# Minibinder variants against [ribosomal protein bS18]-alanine N-acetyltransferase

The target is [ribosomal protein bS18]-alanine N-acetyltransferase from an Actinomycetes bacterium.

Target sequence: MIRLASAADLATIHGLEQILFPDDAWPLEKIDDDLHSPYARFVVADAEGQVAGYAIAQYLPGNDVADIQNIAVVESHRGRGVGAELLDNLIAWSVDQGASAIMLEVRDDNTVAQSLYASRGFAVIATRAQYYQPAGVDALVMRKEVSA

Starting minibinder: MTIEVEASPDGRTLYVRLDGDPTPLRLVRFTLYPRGRRVYASARVYRDDGSPVNLVWFFDARPDLDDEERREIRDLAIERLRENADEWYELVR

In silico complex, binder last:
Amino acid sequence: MIRLASAADLATIHGLEQILFPDDAWPLEKIDDDLHSPYARFVVADAEGQVAGYAIAQYLPGNDVADIQNIAVVESHRGRGVGAELLDNLIAWSVDQGASAIMLEVRDDNTVAQSLYASRGFAVIATRAQYYQPAGVDALVMRKEVSA
Amino acid sequence: MTIEVEASPDGRTLYVRLDGDPTPLRLVRFTLYPRGRRVYASARVYRDDGSPVNLVWFFDARPDLDDEERREIRDLAIERLRENADEWYELVR
Repeated sequence: MIRLASAADLATIHGLEQILFPDDAWPLEKIDDDLHSPYARFVVADAEGQVAGYAIAQYLPGNDVADIQNIAVVESHRGRGVGAELLDNLIAWSVDQGASAIMLEVRDDNTVAQSLYASRGFAVIATRAQYYQPAGVDALVMRKEVSA
Repeated sequence: MTIEVEASPDGRTLYVRLDGDPTPLRLVRFTLYPRGRRVYASARVYRDDGSPVNLVWFFDARPDLDDEERREIRDLAIERLRENADEWYELVR
């Protein structure tokens, strides 16, 4: 089930960030700041009391475009539609907030995530060379047009 | 509603004054979180009951974010606070 993240999830999410994104994990303070932002949608996929994944999008007043900042699925829960549930929740929220488009950045070498995003109407609009360091992996900028 | 905003010399604290607020001066922690070609700017303030609230913006930026760019991003975030003063006031009450 998808639920809002809360302060009680902070330590768990931070620990997962360190495991899942060892080169580019968000610091504890950033995660805590996002948990207290009214302009963010921060959700957890809860599988029988365990965090199976988490995701965050941001949409600022006065902007046209929402930003999906992160979608993460715990390895033992992959292949079960968790990523799609998280993404669909963020898309629905972004539309409800009045966004005209949703944007994200994804590693060029992450074809699974790219396929998921493409299946939801995201298309590549740009490449940011060597965006992900230290590996030097390109980022694909993907965009989905939505109706407000 | 109008707000007056001044930044500390190091840019890490914003001094915010709101017309009509019983607590007329509020200290706001301002933090920048760079990631790749983006920077996330966060303004944290504590409500009257002690609970925190954050306004978070994101901007395109260079990964090595120099002092001039940091100042420019701070000024943009301050402008966003001014543009949304009524909403901010309701959030921090």

All structures and binding outcomes here are computed predictions, with no measurements behind them.

## Threonine in place of Tyr33, alanine in place of Glu90

Binder Tyr33, on strand 3, lies against target Pro27, Glu29, Lys30 and Asp33 and hydrogen-bonds to that aspartate. Glu90, on the binder's helix, has no stable target contact. With both replaced, predicted affinity is much lower, and no reliable complex emerges. Threonine probably lacks the ring's reach, though the replacements are not tested separately. The starting sequence remains the working design.

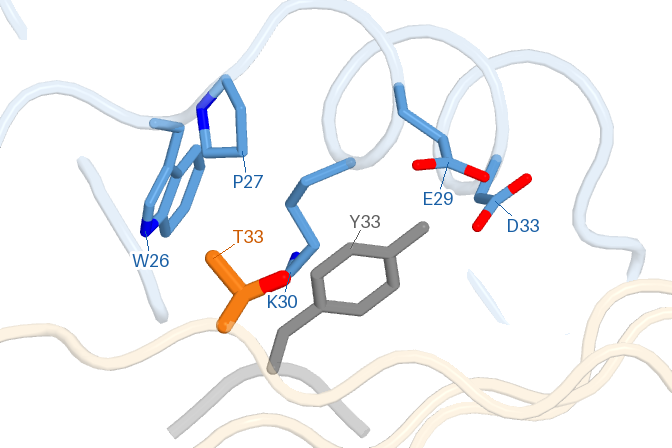
Threonine in place of Tyr33 near target Pro27, Glu29, Lys30 and Asp33, with the old side chain gray, the new one orange and target residues blue. Only one of the repeated predictions is pictured each time, with dashes for its possible hydrogen bonds; the text goes by what most predictions agree on, which may be fewer bonds.

## Arginine in place of Leu25

Leu25 sits in a binder loop and makes no lasting contact with the target. Arginine here gives far lower predicted affinity and an uncertain binding position, so it is dropped. Contacts do not explain this; a charge replacing a hydrophobic side chain may disturb the binder's fold.

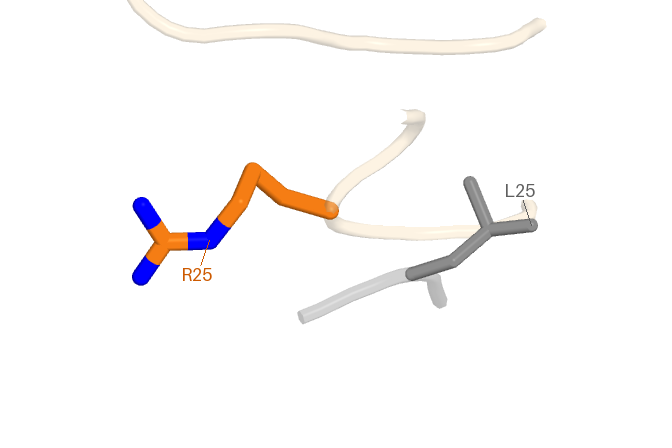
Arginine in place of Leu25, with no target residue close enough to draw.

## Asparagine in place of Tyr33, lysine in place of Glu87

Binder Tyr33 covers the target patch from Pro27 to Asp33, while Glu87, on the binder's helix, touches target Tyr39 and Pro61 and hydrogen-bonds to the tyrosine. Predicted affinity is much lower for this variant, which is discarded. Its placement is unreliable, and either the lost ring or the reversed charge could be responsible.

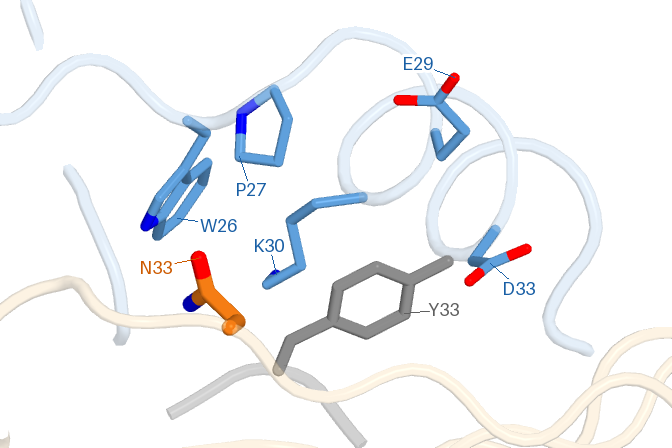
Asparagine in place of Tyr33, with target Pro27, Glu29, Lys30 and Asp33.

## Tryptophan in place of Arg35, aspartate in place of Asn54

On binder strand 3, Arg35 forms a salt bridge with target Asp24, rests against Trp26 and makes a backbone hydrogen bond to Tyr131. Asn54, on binder strand 5, hydrogen-bonds to target Asp33 and pairs backbones with His36. The pair leaves predicted affinity far lower, without a credible complex, and is set aside. Removing a salt bridge and placing a negative charge beside target Asp33 are both plausible causes.

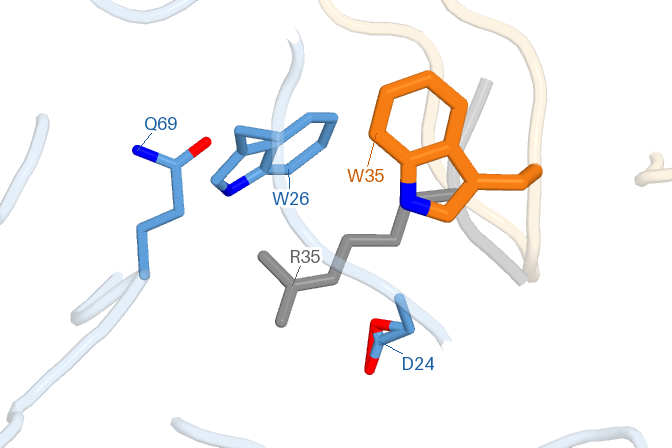
Tryptophan in place of Arg35, overlaid on the earlier design's pose, with target Asp24, Trp26 and Gln69.

## Phenylalanine in place of Leu18, serine in place of Asn54

Leu18, on binder strand 2, has no persistent target contact, whereas Asn54 engages target Asp33 and His36. Predicted affinity is much higher, and this variant becomes the working design.

Binder Ser54 keeps the asparagine's interactions and adds a backbone hydrogen bond to target Ser37. Binder Val56 now meets target Asp33 and binder Phe58 meets target Gln58, while binder Tyr33 stops packing against Asp33 but keeps its hydrogen bond. A smaller neutral side chain may let strand 5 settle closer. Phe18 makes no stable target contact but could help through the fold, so neither replacement gets sole credit.

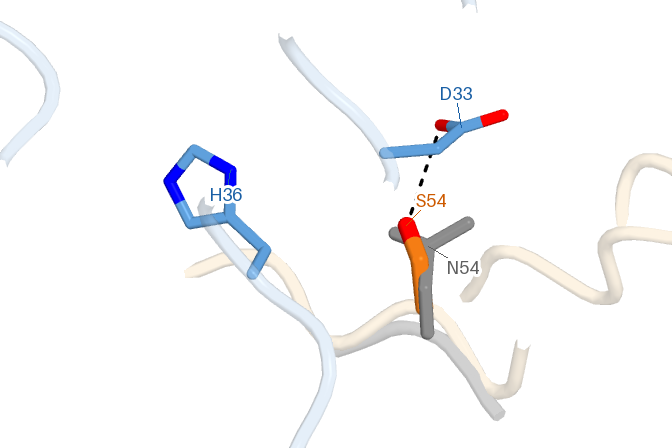
Serine in place of Asn54, with target Asp33 and His36.

## Valine in place of Arg44

From binder strand 4, Arg44 forms salt bridges with Asp32 and Asp33 on a target helix. Valine makes predicted affinity much lower and is not kept. It only grazes target Asp33, and binder Ser54 shifts its hydrogen bond to that residue's backbone. Binder Phe58 also leaves target Gln58. The acidic pair appears to need a long, positive partner.

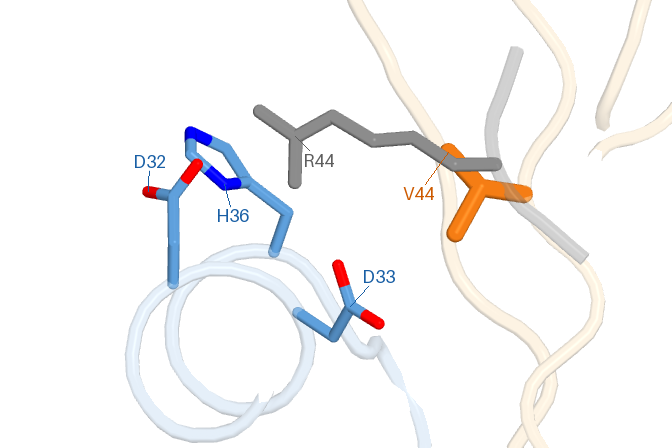
Valine in place of Arg44, with target Asp32, Asp33 and His36.

## Tyrosine in place of Trp57

Trp57, on binder strand 5, rests against target Tyr39 and Leu60. With tyrosine, predicted affinity is clearly higher, and the replacement joins the working design. The new ring preserves that packing and adds a hydrogen bond to target Tyr39, which probably accounts for the gain.

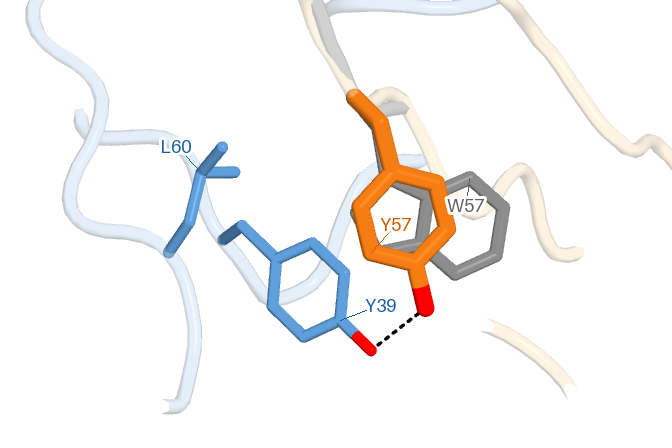
Tyrosine in place of Trp57, with target Tyr39 and Leu60.

## Alanine in place of Leu55

Leu55, also on binder strand 5, nestles against Pro38 and Tyr39 in a target loop. The alanine variant has far lower predicted affinity, so leucine stays. Alanine scarcely reaches target Tyr39, and binder Tyr57 loses its hydrogen bond there. Leucine's bulk likely supplies hydrophobic burial and steadies the neighboring contact.

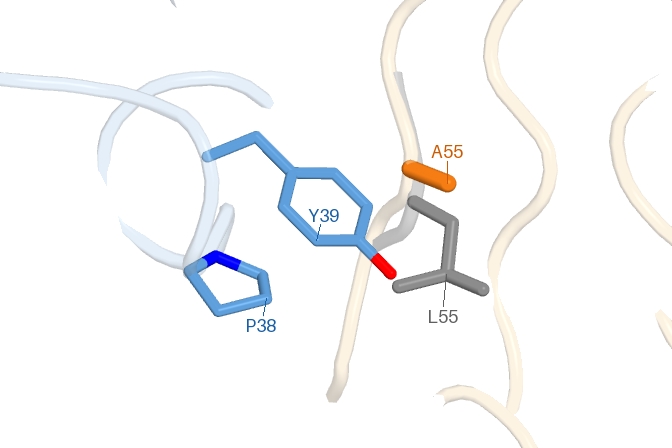
Alanine in place of Leu55, with target Pro38 and Tyr39.

## Glycine in place of Tyr40

Tyr40 projects from binder strand 4 against target Trp26, Lys30 and Gln69. Predicted affinity is much lower with glycine, and the working design is unchanged. No dependable complex is modelled. Removing the ring probably leaves a gap, and glycine may also loosen the strand.

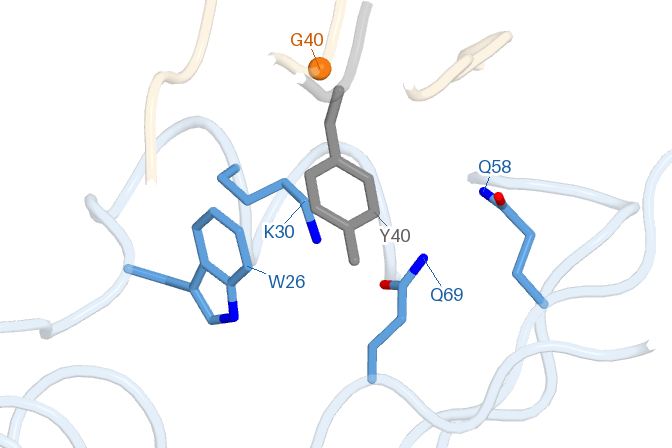
Glycine in place of Tyr40, with target Trp26, Lys30, Gln58 and Gln69.

## Threonine in place of Ser42, serine in place of Phe58

Ser42, on binder strand 4, hydrogen-bonds to target Asp33. Phe58, on binder strand 5, contacts target Gln58, Leu60 and Asp67. Together the replacements give much lower predicted affinity and are rejected.

Binder Thr42 retains its interactions, but Ser58 makes no stable target contact. Binder Val56 also leaves target Ser37, and Tyr57 loses its hydrogen bond to target Tyr39. The missing ring is the likelier cause, although threonine's effect is not isolated.

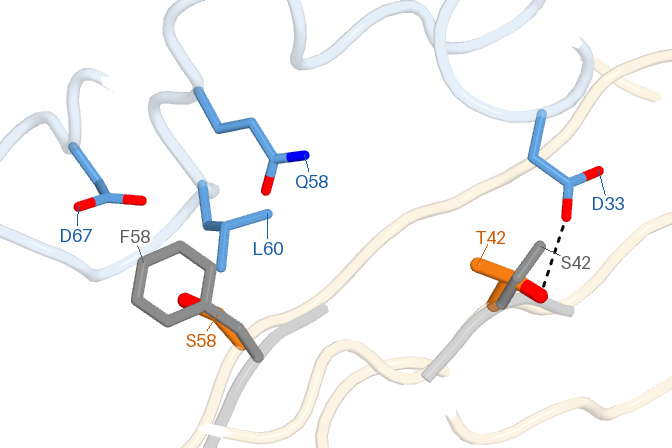
Serine in place of Phe58 and threonine in place of Ser42, with target Asp33, Gln58, Leu60 and Asp67.

## Proline in place of Tyr57

Binder Tyr57 lies against target Tyr39 and Leu60 and hydrogen-bonds to the former. Proline leaves predicted affinity far lower, so tyrosine is retained. The new residue merely brushes target Gln58 and Leu60. Binder Val56 gains a backbone hydrogen bond to target Gln58, but Val56, Phe58 and Asn84 lose packing with target Ser37, Leu60 and Pro61, respectively. Proline removes the aromatic surface and may distort the strand.

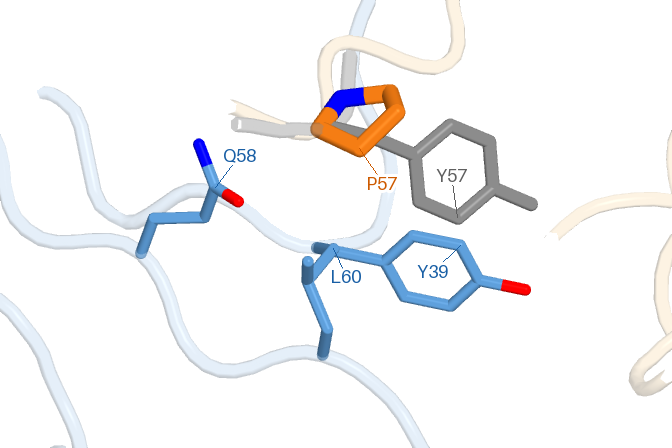
Proline in place of Tyr57, with target Tyr39, Gln58 and Leu60.

## Valine in place of Tyr33, isoleucine in place of Val56

Binder Tyr33 touches target Pro27, Glu29 and Lys30 and hydrogen-bonds to Asp33. Val56, on binder strand 5, contacts target Asp33 and Ser37. Predicted affinity is much lower, and neither replacement is carried forward.

Binder Val33 meets target Trp26, Pro27 and Lys30 but loses the hydrogen bond. Ile56 contacts target Lys30, Asp33 and Asp34 and makes a backbone hydrogen bond to Gln58. Binder Arg44 and Glu87 gain hydrogen bonds, while Tyr57 leaves target Tyr39 and Asn84 leaves target Pro61. The interface seems to shift, with new contacts failing to compensate, but which replacement drives this is unresolved.

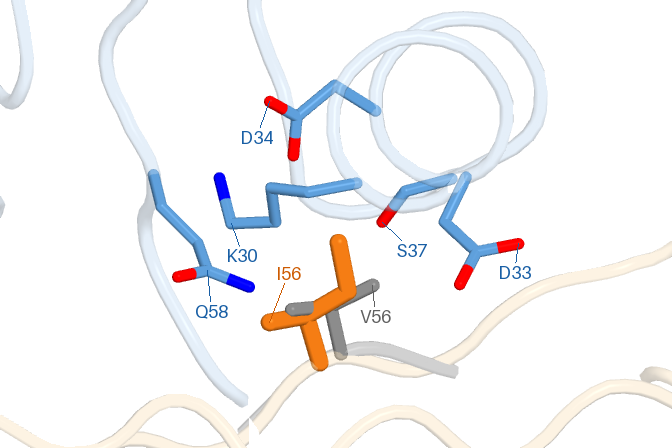
Isoleucine in place of Val56, with target Lys30, Asp33, Asp34, Ser37 and Gln58.

## Glutamine in place of Arg44

Binder Arg44 pairs its charge with target Asp32 and Asp33. For glutamine, predicted affinity is far lower, and arginine stays. Gln44 hydrogen-bonds to target Asp33 but cannot form salt bridges, and binder Val56 loses target Ser37. Taken with the valine variant, this suggests that polarity without charge is insufficient.

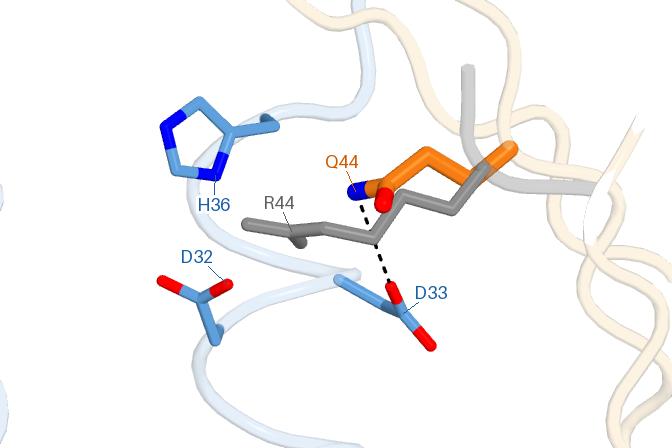
Glutamine in place of Arg44, with target Asp32, Asp33 and His36.

## Arginine in place of Tyr40, asparagine in place of Arg80

Binder Tyr40 fits against target Trp26, Lys30 and Gln69, and Arg80, on the binder's helix, hydrogen-bonds to the backbone of target Pro61. This variant has much lower predicted affinity and no trustworthy binding position, so it is dropped. Arginine may be a poor substitute for a ring beside target Lys30, but the shorter residue at binder position 80 could also contribute.

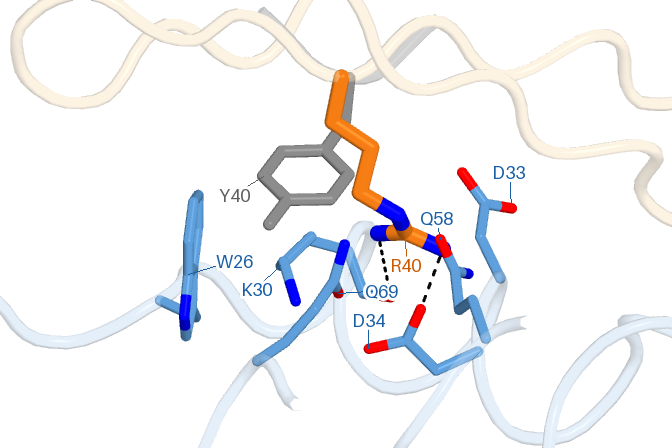
Arginine in place of Tyr40, with target Trp26, Lys30, Asp33, Asp34 and Gln69.

## Lysine in place of Ser54

Binder Ser54 hydrogen-bonds to target Asp33 and, through its backbone, to His36 and Ser37. With lysine, predicted affinity is much lower and the complex is poorly defined, so serine remains. Despite the nearby acids, a long side chain probably does not fit where the backbones meet.

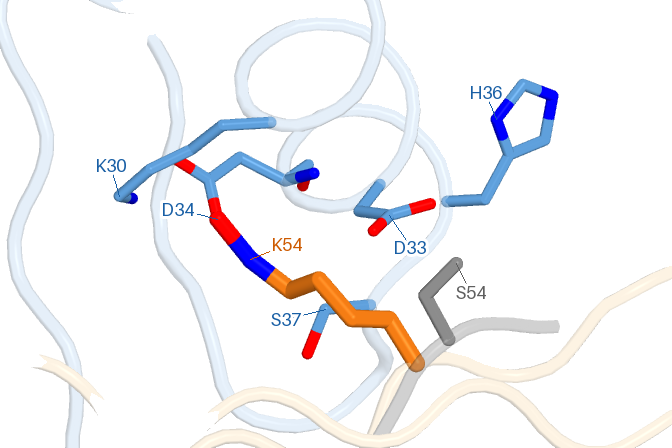
Lysine in place of Ser54, with target Asp33, Asp34, His36 and Ser37.

## Leucine in place of Phe58

Binder Phe58 spans target Gln58, Leu60 and Asp67 on the target's strands and adjoining loop. Leucine gives clearly lower predicted affinity and is not adopted. It keeps only the contact with target Asp67, suggesting that the ring's breadth matters as well as its hydrophobicity.

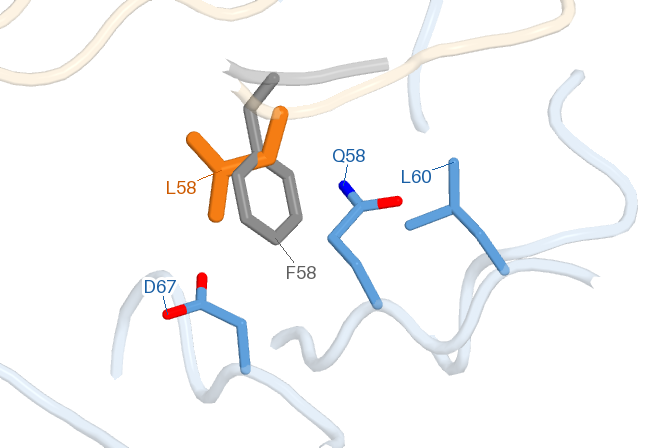
Leucine in place of Phe58, with target Gln58, Leu60 and Asp67.

## The resulting design

The best design has phenylalanine in place of Leu18, serine in place of Asn54 and tyrosine in place of Trp57. Its predicted affinity is much higher than the starting design's, and its interface is modelled with confidence.

Final sequence: MTIEVEASPDGRTLYVRFDGDPTPLRLVRFTLYPRGRRVYASARVYRDDGSPVSLVYFFDARPDLDDEERREIRDLAIERLRENADEWYELVR

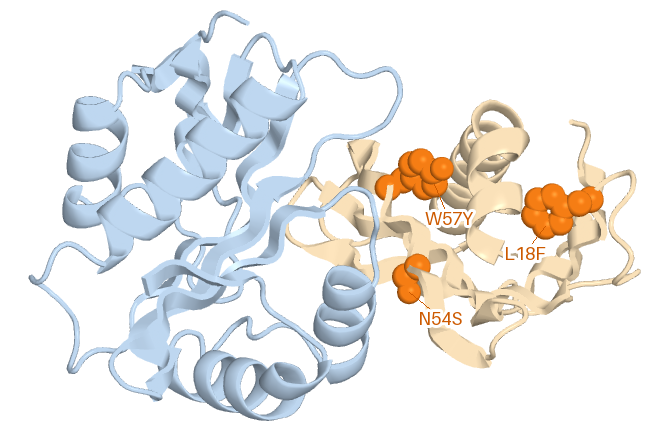
The whole final complex, with the target pale blue, the binder pale orange and side chains that differ from the start as orange spheres.

## What this target wants from a binder

The predictions favor positive and hydrogen-bonding side chains around target Asp32 and Asp33. Binder Arg44 has the clearest support, accompanied by Arg29, Ser42 and a small, neutral Ser54. Binder Arg35 and Arg38 pair with target Asp24 and Asp67, though neither is tested alone.

They also favor broad packing surfaces. Binder Tyr40 covers target Trp26 and Lys30, Leu55 and Tyr57 meet target Tyr39, and Phe58 reaches target Gln58 and Leu60. Tyrosine is preferred to tryptophan at binder position 57, probably for its hydrogen bond. Tyr33 also looks worth keeping, although it is only replaced alongside other residues.

The predictions argue against neutralizing binder Arg44, shrinking these packing residues, or placing lysine at 54 or proline at 57. Arginine at 25 is disfavored too, even though the leucine there has no stable contact with the target.